The target is a MerR family transcriptional regulator from Pseudomonadota.

Target sequence: MENGNRLPQLAICILEEQTQVTLADLCHACAVHAERIIELVDIGLLEPRGREPARWRFSGASLQRARRALRLQRDIGVDLAGAALALELLDEIESLRARLRALGGE

Starting nanobody binder, numbered sequentially along the chain: QVQLQESGGGLVQAGGSLRLSCAASGNLESINGMGWYRQAPGKEREFVAGIGRYGIAYYADSVKGRFTISRDNAKNTVYLQMNSLKPEDTAVYYCAVARPLLGLFRGAAAYWGQGTQVTVSS

This is the structural model for those sequences.
Amino acid sequence: MENGNRLPQLAICILEEQTQVTLADLCHACAVHAERIIELVDIGLLEPRGREPARWRFSGASLQRARRALRLQRDIGVDLAGAALALELLDEIESLRARLRALGGE
Amino acid sequence: QVQLQESGGGLVQAGGSLRLSCAASGNLESINGMGWYRQAPGKEREFVAGIGRYGIAYYADSVKGRFTISRDNAKNTVYLQMNSLKPEDTAVYYCAVARPLLGLFRGAAAYWGQGTQVTVSS
């Protein structure tokens, strides 16, 4: 096992965290109009860099989060506020489960 | 730090209207959500309405169609227009701000106002 090659992995993590995705990119990737993405930003599900929609930059994690919210609305029929709360709660559950694994693990 | 200054409460007859205002000052850089909670005697504080920086508003079911929230981002001020008031709306109304608007839905406001009394007589 190669054990001394940390710099490439760190560089990959940094690149994945870069905010390169625009509002137009998100709209295209999620097949929604800008109003839907603006709603996700306004409620706080997405937190882009930049103050105005034309200047927003999103991470790849934001893309995945947007897709999850939209799927919940489509598949289960919750409204946007409900989808956002559900994702927040699921994040908290995963955080609590990680803490329990740390406490219960060896 | 954030300071919240509420105004506009008072006594009104059922069916009447009031307009609440809340001006925020201080370091608002991370504050996206602004809104209102209320607490009647003997009850838990409950969400009334919230609005995000881009103008998307959310309402408790009990006030939909009667209350309207708005904000003036230049003044960092949120307003609650309360129409068709009922005795059940009697409560102390609290201005609240949160980092994401979502924080208001679960009572996780970053800062709270002192509250303003609204009394609706029948």

Every structure and every effect on binding here is computed from a model of the interface, not measured.

Would G55S, in the binder's CDR2 loop, help or hurt the interaction with the target?

Neither, really: predicted binding is about the same, and the starting design remains the incumbent. Gly55 hydrogen bonds through its backbone to the target's Asp42, whereas serine only grazes that residue. The binder's Asn32 also loses its bond to the Asp42 backbone, and its Tyr54 leaves target Val41, while its Ile56 gains contact with target Ile38. The interface seems able to absorb this reshuffling.

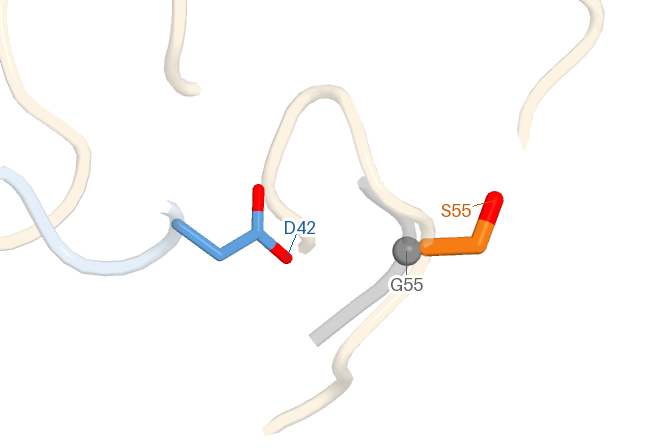
G55S beside target Asp42, with the old side chain in gray, the new one in orange and the target's residues in blue. Each close-up shows one of several predicted models, with close polar atoms joined by dashes; the text goes by what most predictions agree on, which may be fewer bonds.

How does the L101F variant, edited in CDR3, bind compared with the incumbent?

It is predicted to bind more weakly. The binder's Leu101 rests against Ile43, a hydrophobic residue in a target helix, but with phenylalanine the binder cannot be placed reliably. A rigid aromatic ring may fit here less well than leucine does, although there are no new contacts to confirm that.

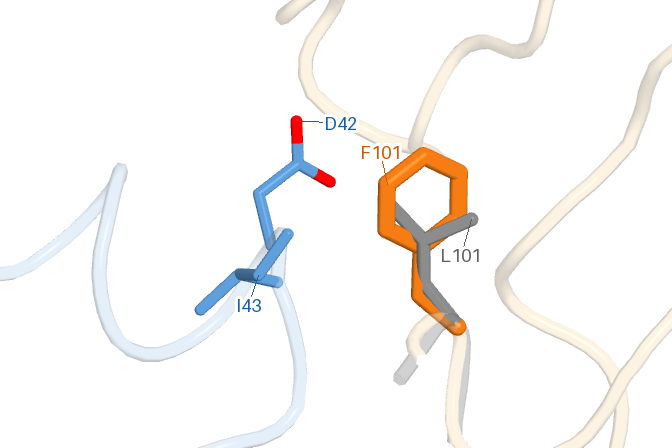
L101F with target Asp42 and Ile43.

Is P100V, in CDR3, tolerated without loss of affinity?

Yes, and predicted affinity even improves, so this variant becomes the incumbent. Pro100 only brushes the target's Ile43 and Gly44, while valine settles against Gly44. Next door, the binder's Arg99 gains a salt bridge with target Glu47, though its Asn32 loses the bond to the backbone of target Asp42. Proline's ring restricts the backbone, so replacing it may let CDR3 lie closer to the target and bring the opposite charges together.

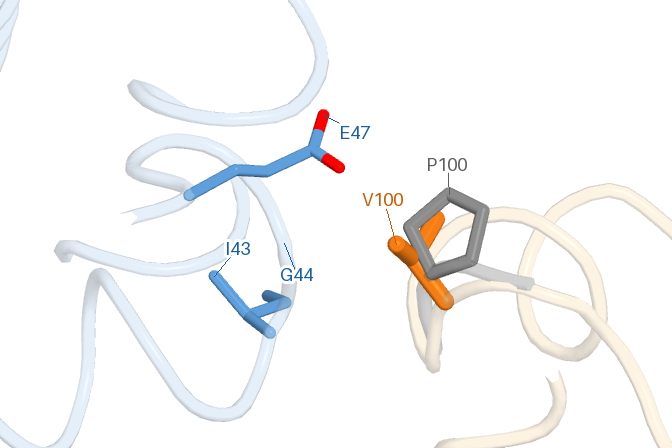
P100V with target Ile43, Gly44 and Glu47.

Would N32H in CDR1, together with Y54I in CDR2, help or hurt?

The pair hurts predicted binding and is dropped. Neither asparagine nor histidine at binder position 32 holds a lasting contact. Tyr54 lies against the target's Val41, Asp42 and Trp56 and hydrogen bonds to the backbone of target Arg51. Isoleucine keeps the contacts with Asp42 and Trp56, including the backbone bond to Asp42, but trades Val41 for Ile38 and loses the bond to Arg51.

Elsewhere, binder Arg53 gains a bond to the backbone of target Gly50, and binder Tyr58 leaves target Ile43. The contact changes point toward position 54, but neither edit is tested alone.

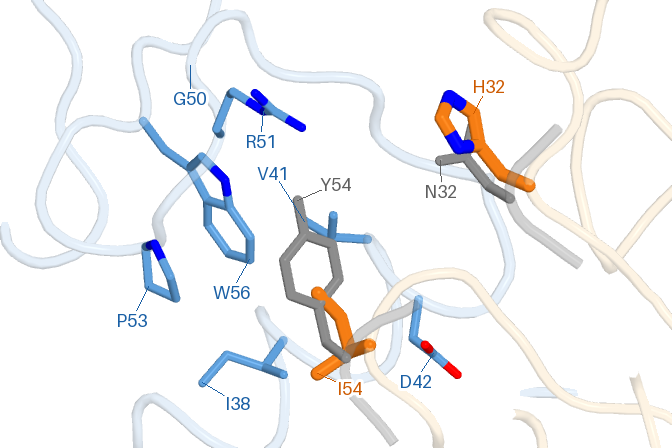
N32H and Y54I with target residues including Ile38, Val41, Asp42, Arg51 and Trp56.

Compared with the incumbent, how does a variant with G52R in CDR2 bind?

It is expected to bind far more weakly. Gly52 sits just within reach of the target's Asp42, and with arginine there, no dependable arrangement of the complex emerges. A positive charge near an aspartate can look attractive, but glycine has no side chain and often occupies places where little else fits. Crowding or a distorted loop is a plausible cause.

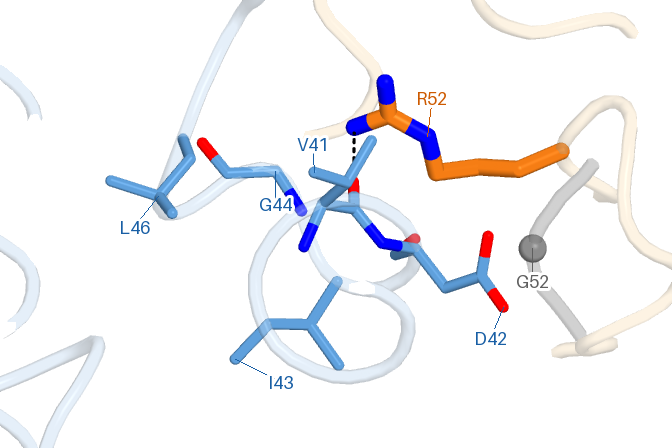
G52R with target Val41, Asp42, Ile43, Gly44 and Leu46.

Can CDR3 take R99T without losing affinity?

No, predicted affinity is lost. Arg99 forms a salt bridge with Glu47 in a target loop, while the short, uncharged threonine finds no lasting partner. The binder's Phe105 picks up contact with target Ala81, apparently too little to compensate. This suggests that the charge pair that appears with P100V contributes to the interface.

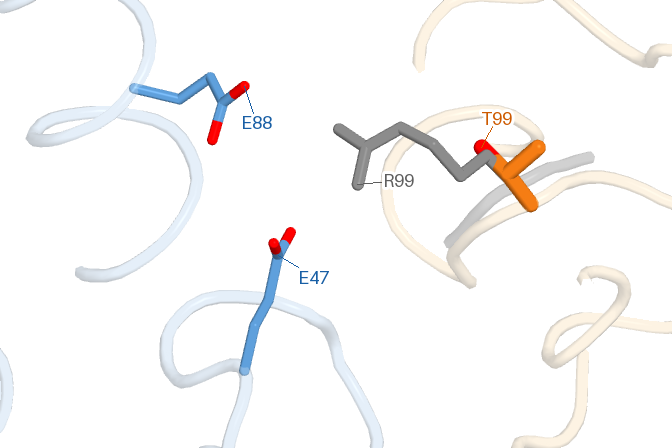
R99T with target Glu47 and Glu88.

Would E29R, a charge reversal in CDR1, help or hurt the interaction?

Neither, by the prediction, and the incumbent stays. Glu29 has only a glancing contact with the target's Arg51, and arginine in its place has no persistent contact at all. Swapping a negative charge for a positive one near an arginine could be costly at close range, so position 29 probably lies too far toward the rim to matter.

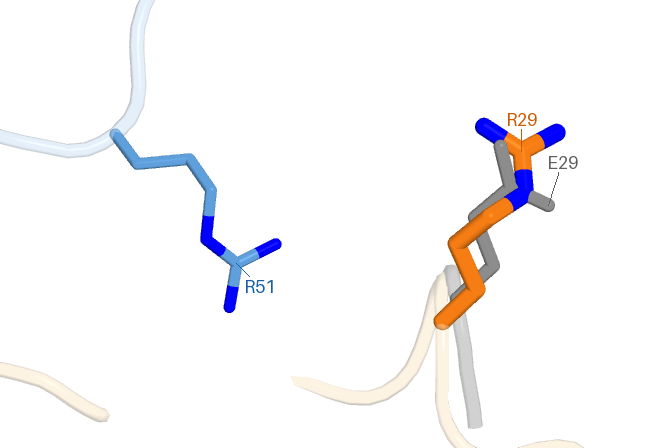
E29R with target Arg51.

How does the variant carrying both R99K and L101F in CDR3 compare with the incumbent?

Its modelled binding is far weaker. In the incumbent, Arg99 pairs with target Glu47 and Leu101 leans on target Ile43, but the variant's placement is too uncertain for its contacts to be read. Lysine keeps the positive charge, with less reach and fewer hydrogen bond donors than arginine. L101F is already unfavorable alone in the starting design, so it probably contributes, while the share due to R99K is unknown.

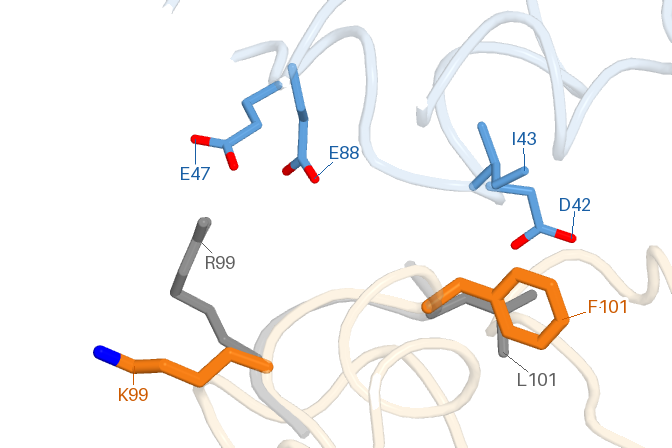
R99K and L101F with target Asp42, Ile43, Glu47 and Glu88.

Is G55M, in CDR2, tolerated without loss of affinity?

Yes, with computed affinity essentially unchanged, so the incumbent keeps its glycine. Methionine makes the same backbone hydrogen bond to the target's Asp42, and its long side chain adds no contact. Taken with G55S, this suggests that position 55 has room for a side chain but offers it little to hold.

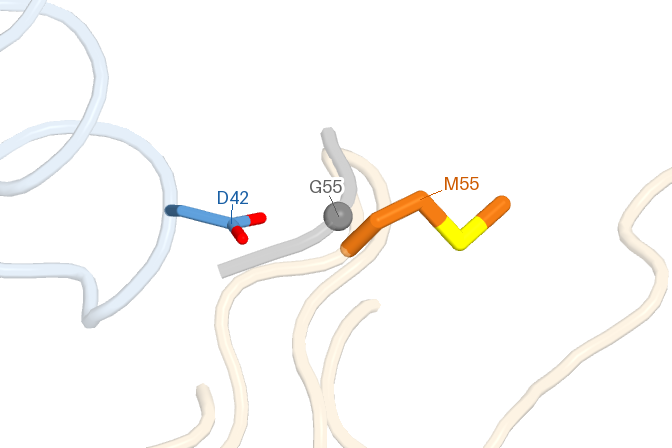
G55M with target Asp42.

Would Y58F in CDR2, combined with F105L in CDR3, help or hurt?

The pair is predicted to help, and both edits enter the incumbent. Phe58 covers the target's Ile43 and Ala81 just as tyrosine does, so those contacts do not need the hydroxyl. Phe105 has no stable contact in the outgoing incumbent, whereas leucine reaches target Ile43. The binder's Tyr54 also gains contact with target Ile38 and Pro53. A snugger hydrophobic fit around Ile43 is a reasonable explanation, but the credit cannot be divided between the edits.

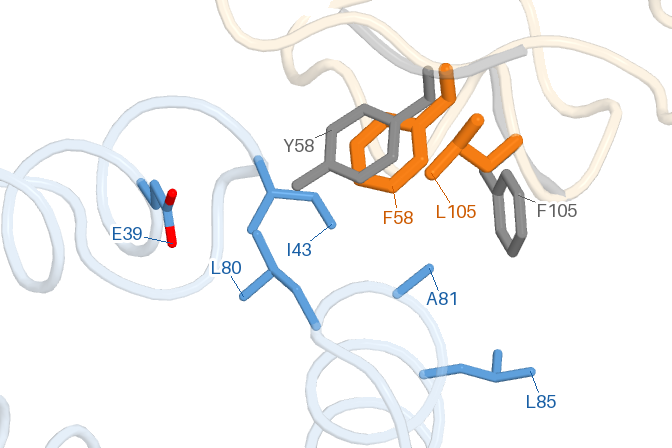
Y58F and F105L with target Glu39, Ile43, Leu80, Ala81 and Leu85.

How does the I56T variant, edited in CDR2, bind relative to the incumbent?

It is predicted to bind more tightly and becomes the new incumbent. Ile56 touches the target's Glu39, Asp42 and Leu80 and bonds to Asp42 through its backbone. Threonine gives up Leu80, keeps the rest and adds a side-chain hydrogen bond to Asp42. A small hydroxyl-bearing residue probably suits this acidic patch better than a hydrocarbon does.

The change also spreads. Binder Tyr54 gains contact with target Val41, and binder Leu101 exchanges its contact with target Ile43 for a backbone-to-backbone bond with Asp42.

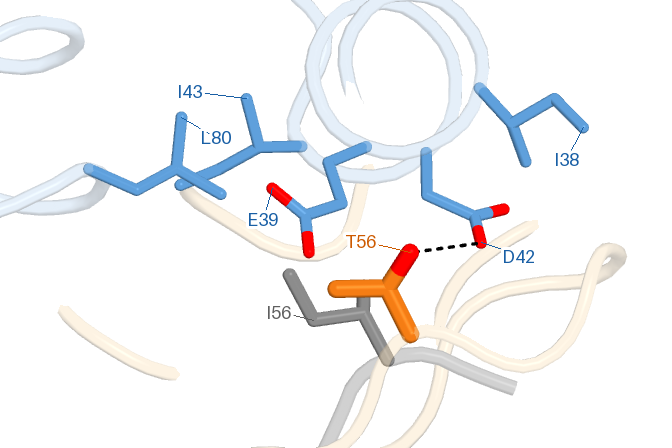
I56T with target Ile38, Glu39, Asp42, Ile43 and Leu80.

Does affinity hold up with L105W in CDR3?

No, it is predicted to fall. Leu105 sits against the target's Ile43, whereas tryptophan meets target Ala81 instead. Binder Leu101 returns to Ile43 and loses its backbone bond with target Asp42, and binder Tyr54 parts from target Val41. The large ring thus appears to undo the wider adjustments that accompany I56T.

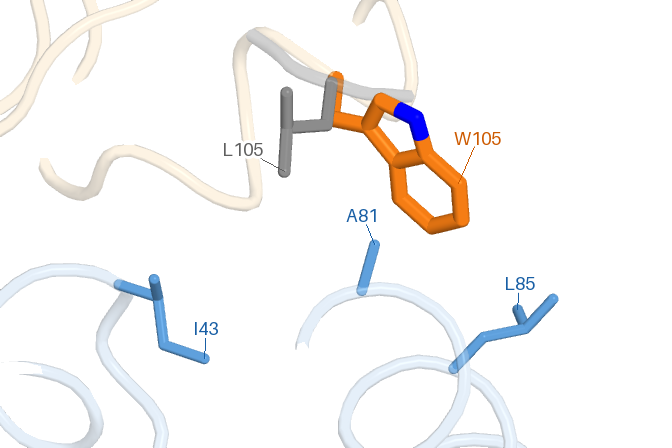
L105W with target Ile43, Ala81 and Leu85.

Would Y54N, in CDR2, help or hurt the interaction?

Neither, really: modelled binding is about level, and Tyr54 stays. Asparagine loses tyrosine's contacts with the target's Val41, Arg51 and Pro53, including the bond to the Arg51 backbone. It still meets target Asp42 and Trp56, keeps the backbone bond to Asp42, and adds both a side-chain bond to Asp42 and contact with target Ile38. Binder Leu101 also regains target Ile43. The new polar bond, which isoleucine could not make, may offset the loss of the ring.

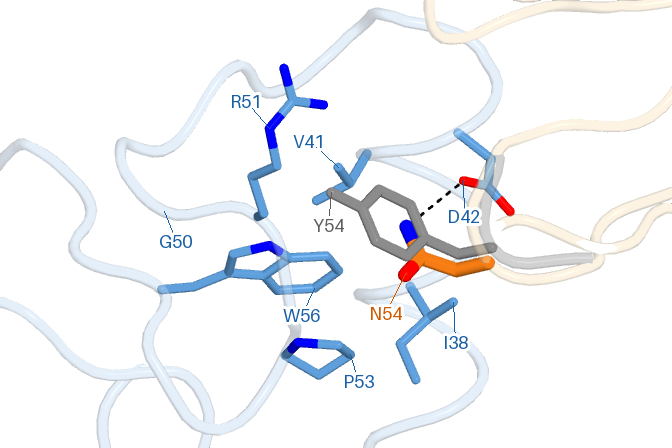
Y54N with target residues including Ile38, Val41, Asp42, Arg51, Pro53 and Trp56.

How does a variant with G52Q and T56V, both in CDR2, bind compared with the incumbent?

It is predicted to bind far more weakly, and in a different orientation. Gly52 and Thr56 both lie by the target's Asp42 in the incumbent. In the variant, Gln52 touches target Ala84 and Glu88, bonding to the backbone of the former and the side chain of the latter, while Val56 also lands on Ala84.

Glutamine may crowd position 52, as arginine seems to, and valine lacks the hydroxyl that threonine offers Asp42. Either edit could be responsible. New hydrogen bonds in a displaced binder need not make up for those left behind.

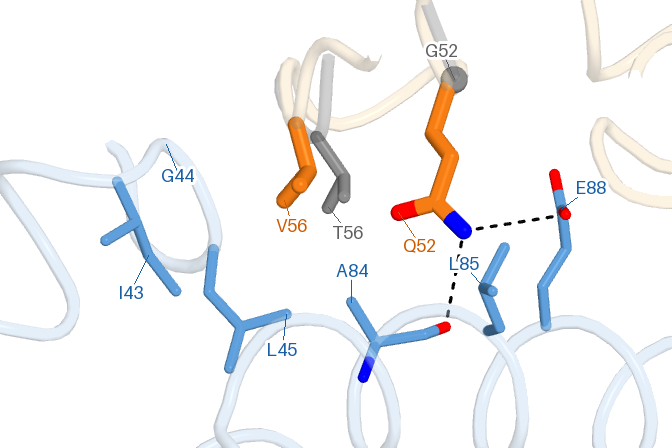
G52Q and T56V, with the old binder laid onto the new pose, near target residues including Ile43, Ala84 and Glu88.

Is R106G, in CDR3, tolerated without loss of affinity?

No, computed affinity drops. Arg106 lies along the target's Leu85 and forms a salt bridge with target Glu88, and glycine maintains neither contact. Arginine seems well matched to this helical surface, with a hydrocarbon stem for the leucine and a charged tip for the glutamate. Glycine may also loosen the loop.

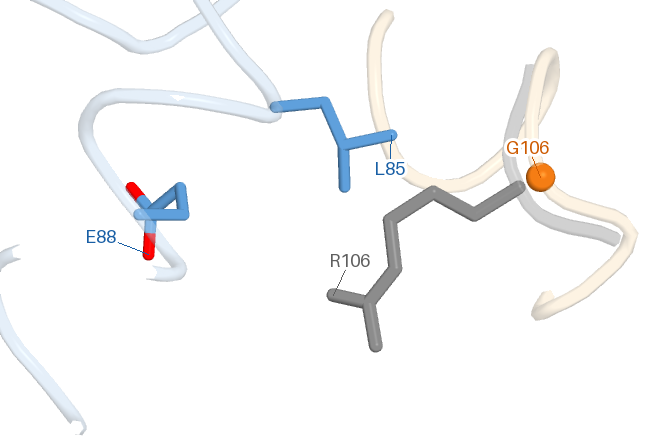
R106G with target Leu85 and Glu88.

Would L101R, in CDR3, help or hurt?

It hurts predicted binding greatly. Leu101 shares a backbone-to-backbone hydrogen bond with the target's Asp42, while arginine loses that bond and lies against target Val41 and Gly44. The binder also loses the contact of its Tyr54 with Val41, that of its Phe58 with target Leu80, and the salt bridge from its Arg99 to target Glu47. Since phenylalanine also fares poorly here, side chains larger than leucine may disturb how both loops sit.

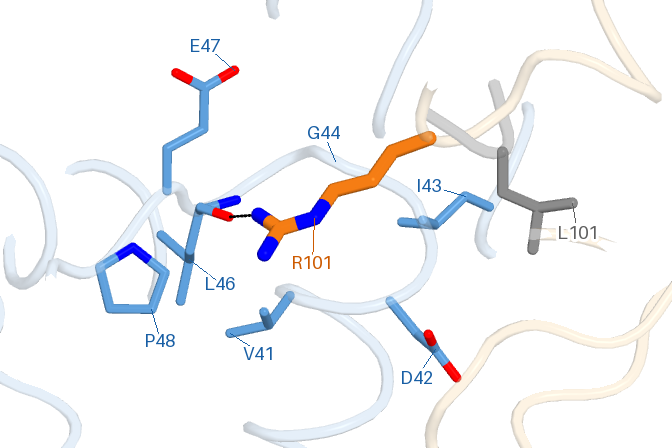
L101R with target residues including Val41, Asp42, Gly44 and Glu47.

How does the T56S variant, edited in CDR2, compare with the incumbent?

It is expected to bind about as well, so Thr56 is retained. Serine reproduces threonine's contacts with the target's Glu39 and Asp42, including both the backbone and side-chain bonds to Asp42. This supports the idea that the hydroxyl is the useful feature at position 56 and that threonine's methyl group adds little.

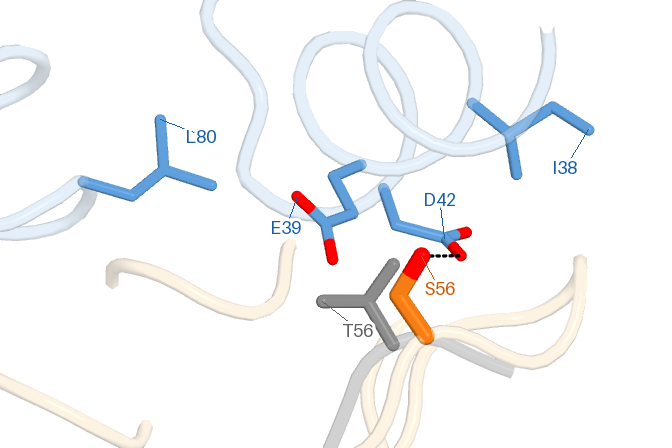
T56S with target Ile38, Glu39, Asp42 and Leu80.

Can CDR2 take R53D and Y54N together without losing affinity?

No, the predicted loss is large. In the incumbent, Arg53 and Tyr54 both bond through their backbones to the target's Asp42, and the tyrosine spreads over the neighboring surface. The variant yields no trustworthy complex to compare. Because Y54N alone is neutral, suspicion falls on R53D or on the combination.

Binder Arg53 lies near the target's Arg51, so reversing its charge might seem to relieve a repulsion. However, it would also put a negative charge near Asp42, which may cost more than it saves.

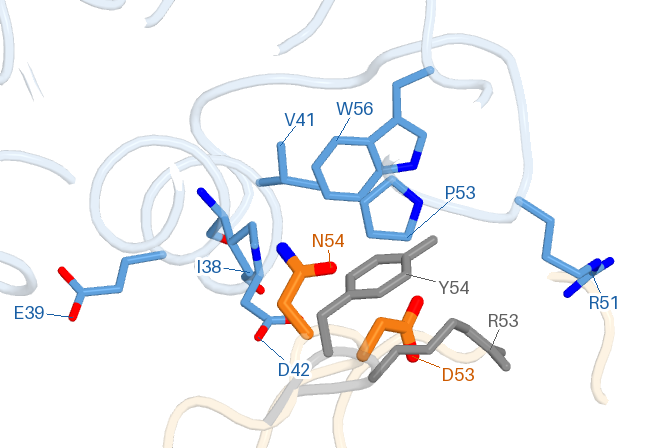
R53D and Y54N, with the variant laid onto the earlier design's pose, near target residues including Glu39, Asp42, Arg51 and Trp56.

The best design overall carries I56T, Y58F, P100V and F105L. It is predicted to bind far better than the starting design, with moderate confidence in its modelled interface.

Final sequence: QVQLQESGGGLVQAGGSLRLSCAASGNLESINGMGWYRQAPGKEREFVAGIGRYGTAFYADSVKGRFTISRDNAKNTVYLQMNSLKPEDTAVYYCAVARVLLGLLRGAAAYWGQGTQVTVSS

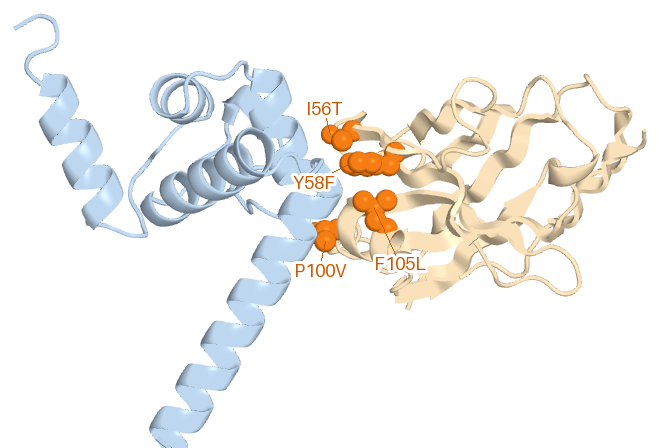
The whole final complex, with the target in pale blue, the binder in pale orange and the side chains that differ from the start as orange spheres.

Against this target, the predictions favor a binder that surrounds Asp42 with hydrogen bonds. These come from the backbone of binder positions 53 to 56 and 101, and from a small hydroxyl side chain, threonine or serine, at 56. Tyrosine and asparagine serve about equally at 54, while positions 29 and 55 accept the substitutions tried without gain.

Around the target's Ile43 and the nearby Leu80, Ala81 and Ala84, the favored surface is hydrophobic. The binder supplies it with Phe58, Val100, Leu102 and Leu105, and Leu102 also bonds backbone to backbone with Ile43. Arginines at binder positions 99 and 106 add salt bridges with the target's Glu47 and Glu88, respectively.

The predictions argue against replacing those arginines with short, neutral residues, enlarging Leu101 or putting tryptophan at 105. They also favor keeping glycine at 52 and, less certainly, avoiding a negative charge at 53, where CDR2 runs close to the target's Asp42.